An arginine sits in the middle of a strand on this target, a long positive side chain flanked by leucine and valine. Any binder that lies across the strand has to offer that charge a partner while also covering the greasy surface around it. The target is CB1 cannabinoid receptor-interacting protein 1 from Oomycota, and the sequence shown may be only one domain of it.

Target sequence: MAGTSRRLVVTKQPPSEFYKDEGGRSNYLTTEISLLEFNCKKELVRSSSRAFTPIPLRVSLYYESGKRVDESDQDIFRFVGDEYDAIVIRDDTRSATIHFRLEKVSRRKDGQRFKLKIEPYVEQCPVNLDDLAPVFTTAICVLSKRKYPSQDASHRAKILKTLPGM

The binder is a minibinder of 86 residues, built mainly from three helices.

Starting binder sequence: GLKRRYRRLKRQLKELKKAYKAGTLTEEAWKFLKRLFKKFRKELRKYVKKGGRPSNEDQMYLAAAKVRVEYYGRQVKEIKAAQAQQ

The predicted pose of the binder on its target:
Amino acid sequence: MAGTSRRLVVTKQPPSEFYKDEGGRSNYLTTEISLLEFNCKKELVRSSSRAFTPIPLRVSLYYESGKRVDESDQDIFRFVGDEYDAIVIRDDTRSATIHFRLEKVSRRKDGQRFKLKIEPYVEQCPVNLDDLAPVFTTAICVLSKRKYPSQDASHRAKILKTLPGM
Amino acid sequence: GLKRRYRRLKRQLKELKKAYKAGTLTEEAWKFLKRLFKKFRKELRKYVKKGGRPSNEDQMYLAAAKVRVEYYGRQVKEIKAAQAQQ
Repeated sequence: MAGTSRRLVVTKQPPSEFYKDEGGRSNYLTTEISLLEFNCKKELVRSSSRAFTPIPLRVSLYYESGKRVDESDQDIFRFVGDEYDAIVIRDDTRSATIHFRLEKVSRRKDGQRFKLKIEPYVEQCPVNLDDLAPVFTTAICVLSKRKYPSQDASHRAKILKTLPGM
Repeated sequence: GLKRRYRRLKRQLKELKKAYKAGTLTEEAWKFLKRLFKKFRKELRKYVKKGGRPSNEDQMYLAAAKVRVEYYGRQVKEIKAAQAQQ
């Protein structure tokens, strides 16, 4: 085979922990998926000049074990932001950047941390995408809030220190 | 919002219908676009009646519908440009 091959790659993995109940405008996870080309020696082709149709994606939630999360619980995963263009591999960037939340804490059970499966939405694309295998993110442990024992002690000390005299 | 995006897709679909009648879009492509748009509208109606944000599936379907409409729109523009140079 003398030509190039292509595959989806998770080029930015989400962090391994997510604290779902911490506030703030940017309390979400980010992952980036890119379309990369490789030569017959499996070396990255750095300059792809070939135009391609943007690739719509499907994203679904899995347990770390590889078991698909039940359909009724797939809404633990939620897209964040200006959402629709984010779930397409764009032709100009050759990538998709997905901002998301996971809305339920991880529970100890067979592979209870989460990961995302990301794949071409082949049924909805006008060109053939059967050469592009699905990819998975690394696993994500979802927690409620961070605990800062030293901050808790400092906060108590500040409260006692700042109480007004009588 | 979703209503504005639906209206935009509907306008683009009307232009693709003209291209189908002019022979610059295949019957298979047109049938698929109609079926895709009908399914998209059905799911959006369900969401609009209930309120809240669209499901993950509806968001992914909307993104894919936009890709497909834009793909055929580009194909039609390229064909028209080639015909104009004859």

Nothing here is measured in a lab: the structures are predicted, and each effect is called from a structure prediction model's own score for the interface.

In the starting model, the binder's third helix does most of the work. Its Glu57 forms a salt bridge with target Arg58, the arginine of the opening. Met60 covers target Arg58, Val59, Phe79, Ile87 and Tyr121. Further along, Ala63 lies against target Tyr84 and Ile87, while Arg68, Tyr71 and Tyr72 reach a loop that includes target Gln124, Pro126 and Val127. Each round below changes one or two binder residues and compares the result with the baseline, the best design so far.

What happens if a leucine on the binder's second helix gets slightly shorter, by the mutation Leu36Val? It is predicted to be harmless, with no real change, and the baseline stays as it is. Leu36 has only a marginal contact with target Gln124, and Val36 has no steady one. There is little here to lose, which probably explains the flat result. Nearby, the binder's Phe32 picks up a contact with target Pro126.

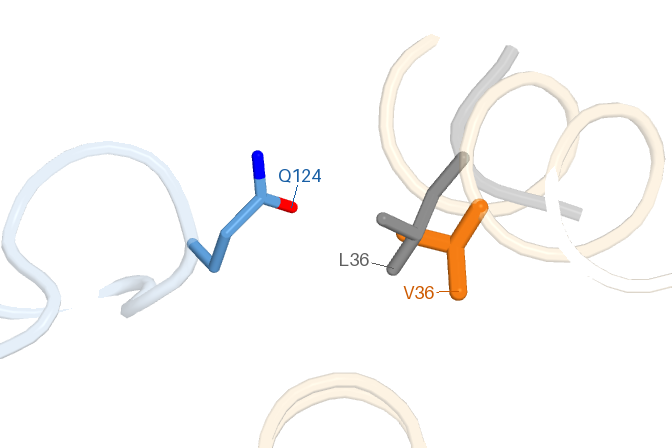
Leu36Val in close-up, with the old side chain in gray, the new one in orange and target Gln124 in blue. The close-ups each come from a single predicted structure, whose polar contacts are dashed; the discussion ignores those that don't recur across predictions.

Can two third-helix residues be made more hydrophobic together, by Asn56Phe and Tyr71Met? The pair makes a far poorer predicted binder, and the baseline is kept. Before the change, Asn56 hydrogen-bonds to the backbone of target Phe77 and touches Phe77 and Phe79, while Tyr71 touches target Thr53, Pro126 and Val127. Afterwards the model is too uncertain for new contacts to be read. The pair may suffer from losing Asn56's polar group, but the round cannot say which mutation does the damage.

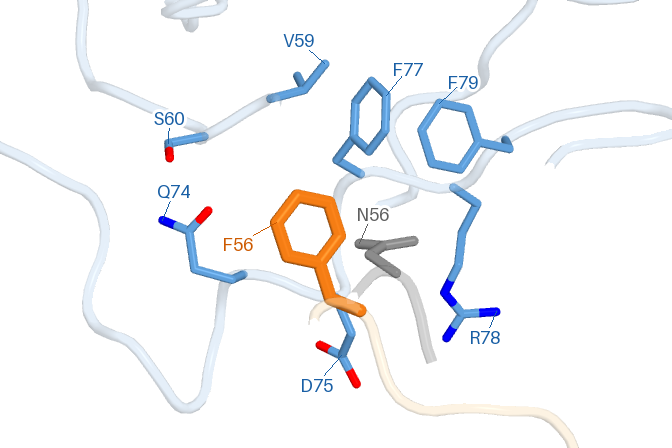
Asn56Phe in close-up, with target Phe77, Arg78 and Phe79 among the residues drawn.

Does it matter whether the large hydrophobic residue at position 60 is methionine or leucine? For Met60Leu the predicted effect is strongly negative, so methionine stays in the baseline. Leu60 still touches target Arg58, Phe79, Ile87 and Tyr121, but its contact with Val59 is gone. The disturbance spreads to neighbors: the binder's Glu57 loses its salt bridge with target Arg58, and Asn56 no longer touches Phe77. Leucine is about as greasy as methionine, so shape, rather than hydrophobicity, is the likelier problem.

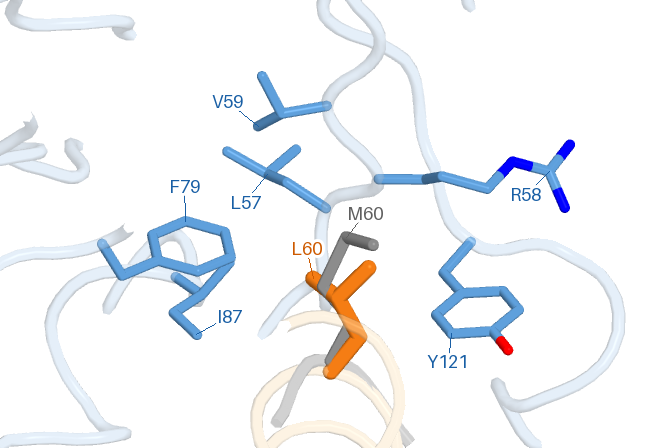
Met60Leu in close-up, with target Arg58, Val59, Phe79, Ile87 and Tyr121 among the residues drawn.

What if one binder charge is reversed and another is merely swapped for its like, with Arg5Glu and Lys66Arg? Together they are predicted to be harmless, about level with the baseline, which does not change. Arg5, on the first helix, starts with a salt bridge to target Glu83 and a contact with Tyr84; Glu5 keeps only the second. Arg66 preserves the salt bridge that Lys66 makes with target Asp85, as expected when one positive side chain replaces another. Because the two arrive together, a small gain from one could hide a small loss from the other.

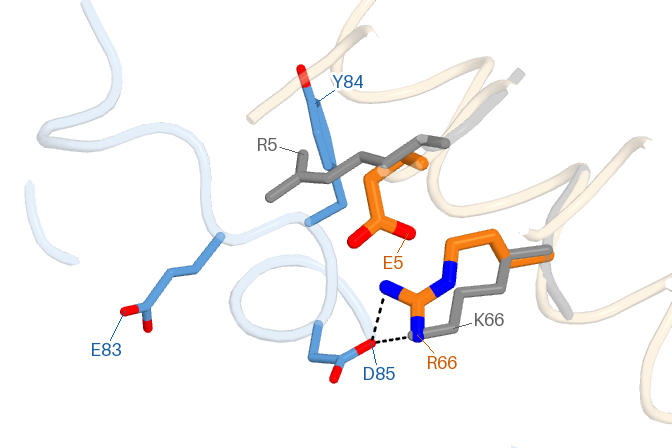
Arg5Glu and Lys66Arg in close-up, with target Glu83, Tyr84 and Asp85.

Would the tyrosine at position 61, on the third helix, do better as a plain aliphatic residue? Tyr61Leu is a better predicted binder, and it becomes the new baseline. Tyr61 touches target Gln124; Leu61 touches both Gln124 and Tyr121. A compact, nonpolar side chain may simply suit the tyrosine's ring. Around it, the binder's Phe32 gains contacts with target Gln124 and Cys125, and Arg5 gains a hydrogen bond to the backbone of Asp82. There is a cost too, since Arg68 lets go of Gln124 and Met60 of Val59.

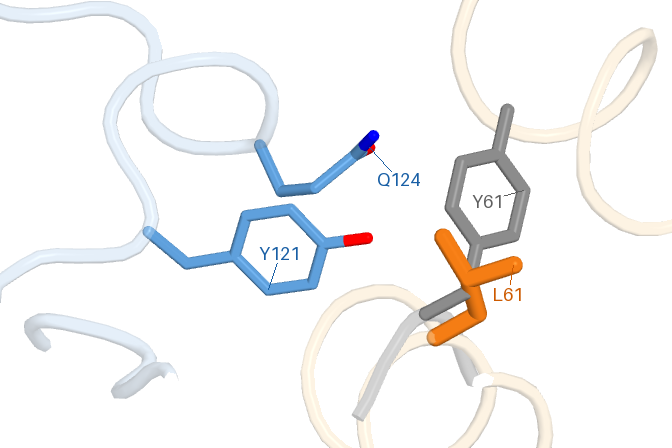
Tyr61Leu in close-up, with target Tyr121 and Gln124.

Can mutations that sit away from the target matter at all? Leu44Ile, on the second helix, and Asp58Gln, on the third, are introduced together. The predicted effect is positive, and both are carried into the baseline. Yet neither residue has a steady contact with the target, before or after. Some contacts elsewhere even disappear, including Leu61 with target Tyr121 and the Arg5 hydrogen bond to Asp82. The binder's Glu70 does stop crowding the like-charged Asp85, but the contacts do not really explain the gain, and its credit cannot be divided between the two.

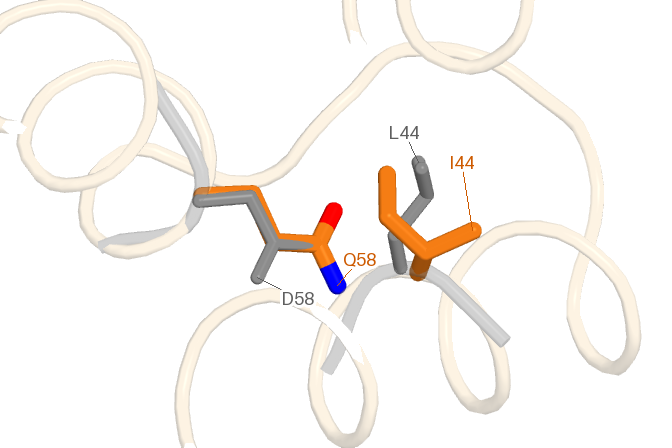
Leu44Ile and Asp58Gln in close-up, with no target residue near enough to be drawn.

How does the loop region respond when two aromatic residues become aliphatic or sulfur-containing ones, through Phe32Met and Tyr71Ile? This design is a poorer predicted binder, so both aromatics remain. Phe32 touches target Gln124, Cys125 and Pro126, whereas Met32 holds on to Pro126 alone. Ile71, by contrast, keeps Tyr71's contacts with target Thr53 and Pro54 and adds Pro126. Lost aromatic cover at position 32 is a plausible cause, though the round does not isolate it.

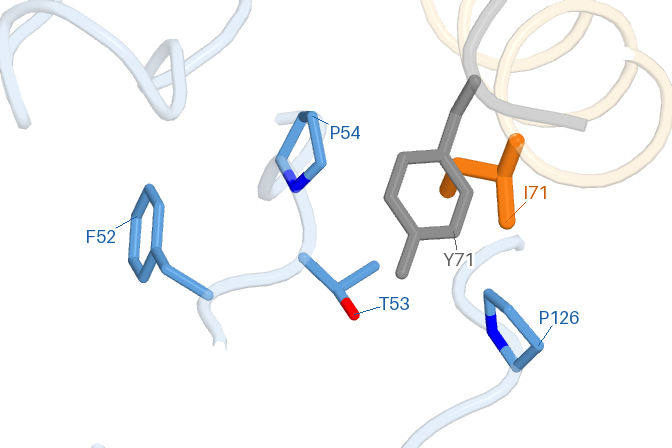
Tyr71Ile in close-up, with target Phe52, Thr53, Pro54 and Pro126.

What if the acid facing the target's strand arginine turns basic while Tyr71 becomes a smaller, more polar ring? The mutations are Glu57Arg and Tyr71His, and together they are predicted to be harmful; the baseline holds. Glu57's salt bridge with target Arg58 vanishes, and Arg57 makes no steady contact. His71 trades target Thr53 and Pro54 for Pro126. Two positive side chains have no reason to pair, so the charge reversal is a natural suspect, but this round alone cannot separate it from the histidine.

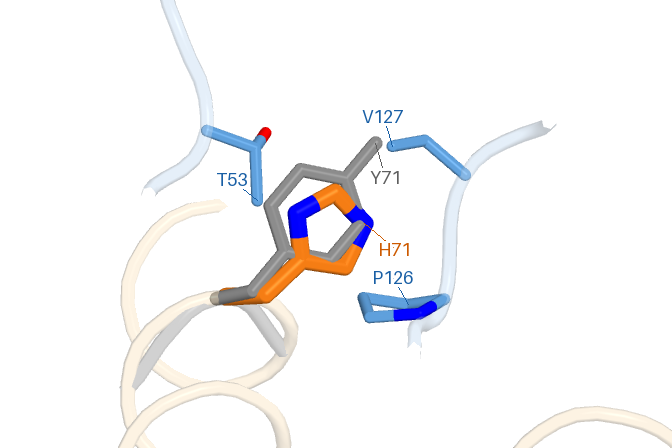
Tyr71His in close-up, with the old binder laid onto the new pose and target Thr53, Pro126 and Val127 drawn.

Can the charge at position 68, on the third helix, be flipped with Arg68Glu? It gives a poorer predicted binder, and arginine is retained. In the baseline at this point, Arg68 hydrogen-bonds to target Thr53 and to the backbone of Pro54, and it touches Pro126. Glu68 gives up those hydrogen bonds for one to the backbone of Cys125, with contacts to Gln124, Cys125 and Pro126. So the acid is not short of neighbors; more likely, a charged group gains little from a surface that includes a proline.

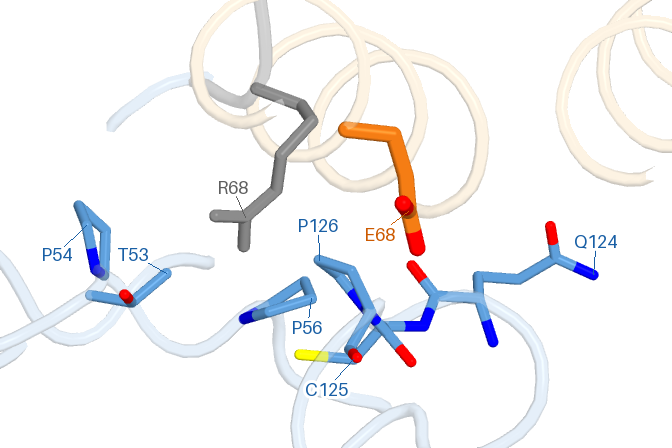
Arg68Glu in close-up, with target Thr53, Pro54, Gln124, Cys125 and Pro126 among the residues drawn.

What does Glu57Arg do when it is made alone? Here, too, the predicted effect is negative, and Glu57 stays in the baseline. The contact change is simple: the salt bridge with target Arg58 is lost and nothing steady replaces it. Like charges repel, which is probably why arginine fares badly opposite arginine. The single mutation shows that this reversal is harmful without any change at Tyr71, although it leaves the histidine's own effect unknown.

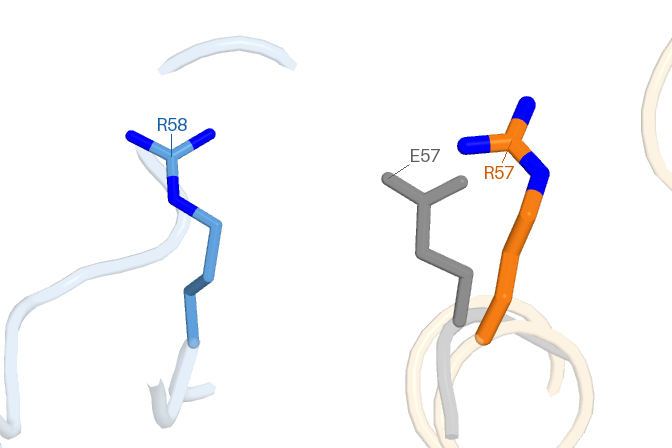
Glu57Arg in close-up, with target Arg58.

Is arginine special at position 53, in the loop before the third helix, or will lysine serve? Arg53Lys is predicted to be harmless, about equal to the baseline, which is left alone. Both side chains touch target Arg78 and both place a positive charge near that positive residue. With charge and contact alike preserved, little change is to be expected. The one other difference is that the binder's Glu70 again comes close to target Asp85, an unfavorable pairing that does not visibly move the result.

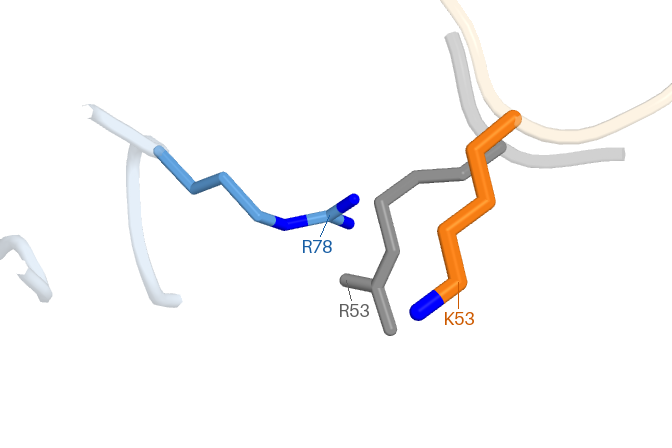
Arg53Lys in close-up, with target Arg78.

Can the second helix meet the loop with aliphatic residues only, through Phe32Leu and Leu36Ile? The pair is predicted to be harmful, and the baseline keeps its phenylalanine and leucine. The contact lists at the two positions do not move: residue 32 still touches target Gln124, Cys125 and Pro126, and residue 36 still touches Gln124. Leu61 does lose its contact with Gln124. A smaller, nonaromatic side chain at 32 may cover the loop less well, but the contacts do not prove it, and Leu36Ile shares the responsibility.

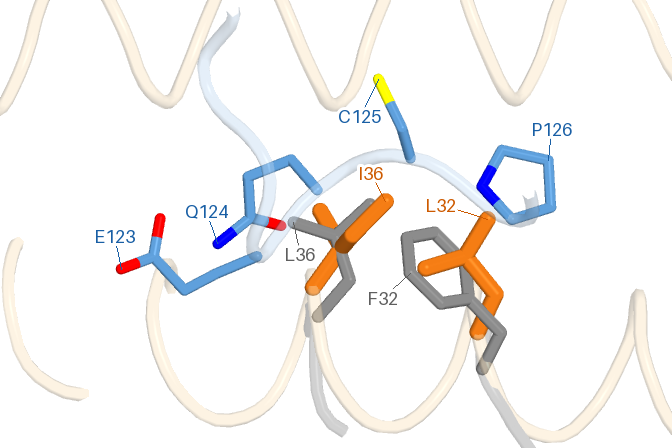
Phe32Leu and Leu36Ile in close-up, with target Glu123, Gln124, Cys125 and Pro126.

Could position 56 take an aromatic residue that still carries a polar group, when Asn56Tyr is joined by Leu62Ile? This is a far poorer predicted binder, and neither mutation is kept. Tyr56 still touches target Phe77 and Phe79, but its hydrogen bond goes to the backbone of Val59 instead of Phe77. Ile62 loses Leu62's contact with target Tyr84. Glu57's salt bridge with Arg58 disappears as well. Tyrosine's bulk is one possible culprit, with the change at 62 another.

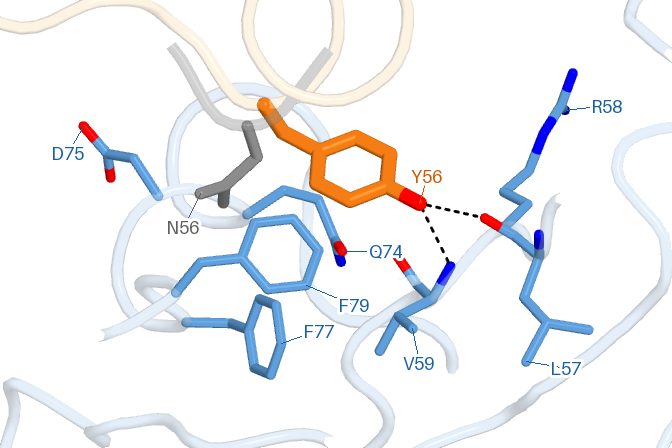
Asn56Tyr in close-up, with target Arg58, Val59, Phe77 and Phe79 among the residues drawn.

Position 68 has been tried with an acid; what about an uncharged aromatic, Arg68Phe? It is a better predicted binder and becomes the new baseline. The hydrogen bonds of Arg68 to target Thr53 and Pro54 are gone, but Phe68 touches Pro56, Tyr121, Gln124, Cys125 and Pro126. A large nonpolar ring likely suits this mix of prolines and tyrosine better than a charge does. The binder also shifts its pose: Leu13, Lys14 and Lys17 of the first helix now meet Gln124, while Phe32 gives up its contacts with the loop.

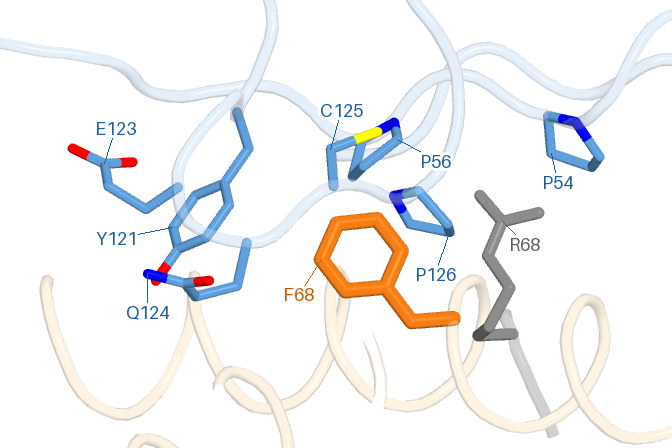
Arg68Phe in close-up, with target Pro56, Tyr121, Gln124, Cys125 and Pro126 among the residues drawn.

Is the aromatic at position 72 replaceable by a long positive side chain, as in Tyr72Arg? The mutation is predicted to be harmful, so Tyr72 stays. Tyr72 rests against target Pro126, and Arg72 finds no steady contact. The pose shifts again, taking the first-helix residues Leu13, Lys14 and Lys17 away from Gln124, while Arg5 gains a salt bridge with Asp82. That new pairing does not rescue the design. An aromatic ring is probably a better match for proline than a charged chain is.

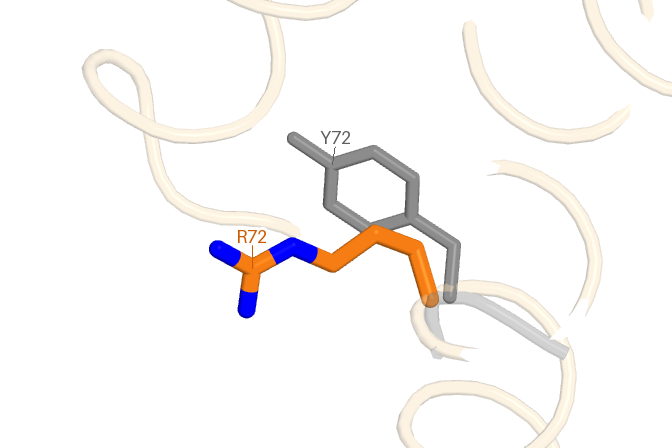
Tyr72Arg in close-up, with the old binder laid onto the new pose and no target residue near enough to be drawn.

Is there room for a larger, charged residue where the third helix carries a small alanine, at Ala63Glu? The predicted effect is negative, and alanine remains in the baseline. Ala63 touches target Tyr84 and Ile87; Glu63 keeps only Ile87. Here, too, the pose moves, with the first helix leaving Gln124 and Phe32 returning to Gln124, Cys125 and Pro126. Putting a negative charge against a hydrophobic isoleucine is a likely reason for the loss.

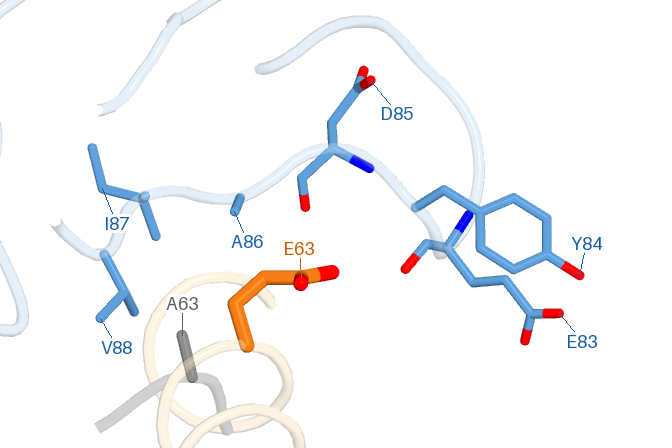
Ala63Glu in close-up, with target Tyr84, Asp85 and Ile87 among the residues drawn.

Does the first helix need its lysine at position 14, or can a short polar residue stand in, as in Lys14Asn? The mutation is predicted to be harmless, leaving the design level with the baseline, which is unchanged. Lys14 lies against target Gln124, while Asn14 hydrogen-bonds to it. Both side chains are polar and so is glutamine, which may be why either is accepted.

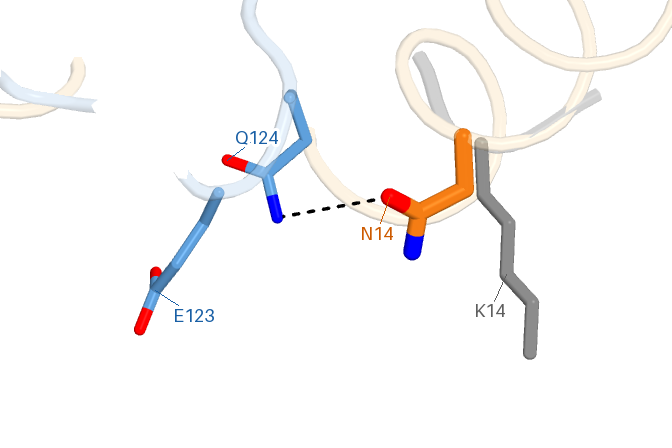
Lys14Asn in close-up, with target Glu123 and Gln124.

If lysine is tolerated at position 53, what about the opposite charge, Arg53Glu? Again there is no real change: the mutation is predicted to be harmless, and the baseline stands. Arg53 sits close to the like-charged target Arg78 and hydrogen-bonds to the backbone of Phe79. Glu53 gives up that hydrogen bond but forms a salt bridge with Arg78. One favorable interaction may roughly replace the other, so better charge matching brings no visible gain.

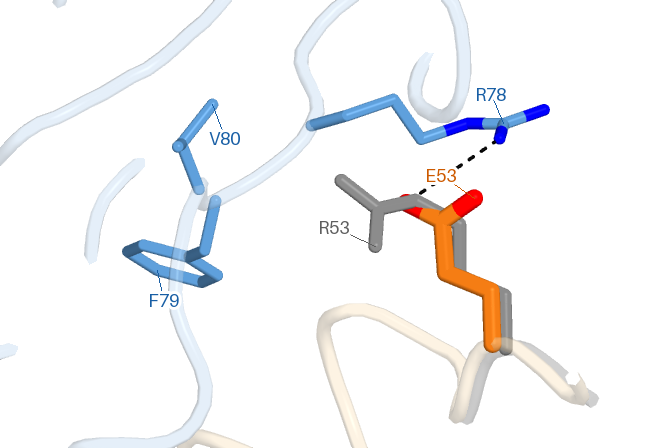
Arg53Glu in close-up, with target Arg78, Phe79 and Val80.

The best design is therefore the one that carries Tyr61Leu, Leu44Ile, Asp58Gln and Arg68Phe, and it is a far better predicted binder than the starting one.

Final binder sequence: GLKRRYRRLKRQLKELKKAYKAGTLTEEAWKFLKRLFKKFRKEIRKYVKKGGRPSNEQQMLLAAAKVFVEYYGRQVKEIKAAQAQQ

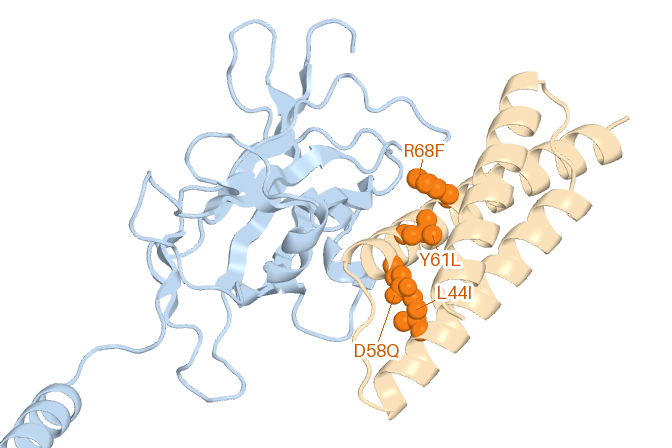
The whole final complex, with the target in pale blue, the binder in pale orange and the side chains that differ from the start as orange spheres.

What does this target want from a binder? At the strand, the predictions favor an acid at position 57 to pair with target Arg58; arginine there is harmful on its own. They favor methionine at 60, where even leucine costs a great deal. Asparagine at 56 looks valuable for its hydrogen bonding to the target backbone, but both aromatic replacements were tested alongside a second mutation, so that lesson is tentative. Near target Tyr84 and Ile87, position 63 favors a small, uncharged residue over glutamate.

Around target Pro126, the predictions favor aromatic side chains. Phenylalanine at 68 beats arginine, which in turn beats glutamate, and tyrosine at 72 beats arginine. Tyr71 and Phe32 may matter too, but their replacements came only in pairs, and Phe32 no longer touches the loop in the final model. Leucine at 61 is favored over tyrosine, even though it has no listed contact in the final pose. The joint gain from Leu44Ile and Asp58Gln also lacks an explanation in the contacts.

Other places are forgiving. Position 53 accepts either charge, position 14 accepts lysine or asparagine, and position 36 accepts valine in the starting design. The things to avoid are a positive charge facing Arg58, charged groups where the proline-rich surface can take an aromatic ring, and the assumption that one hydrophobic residue can always stand in for another.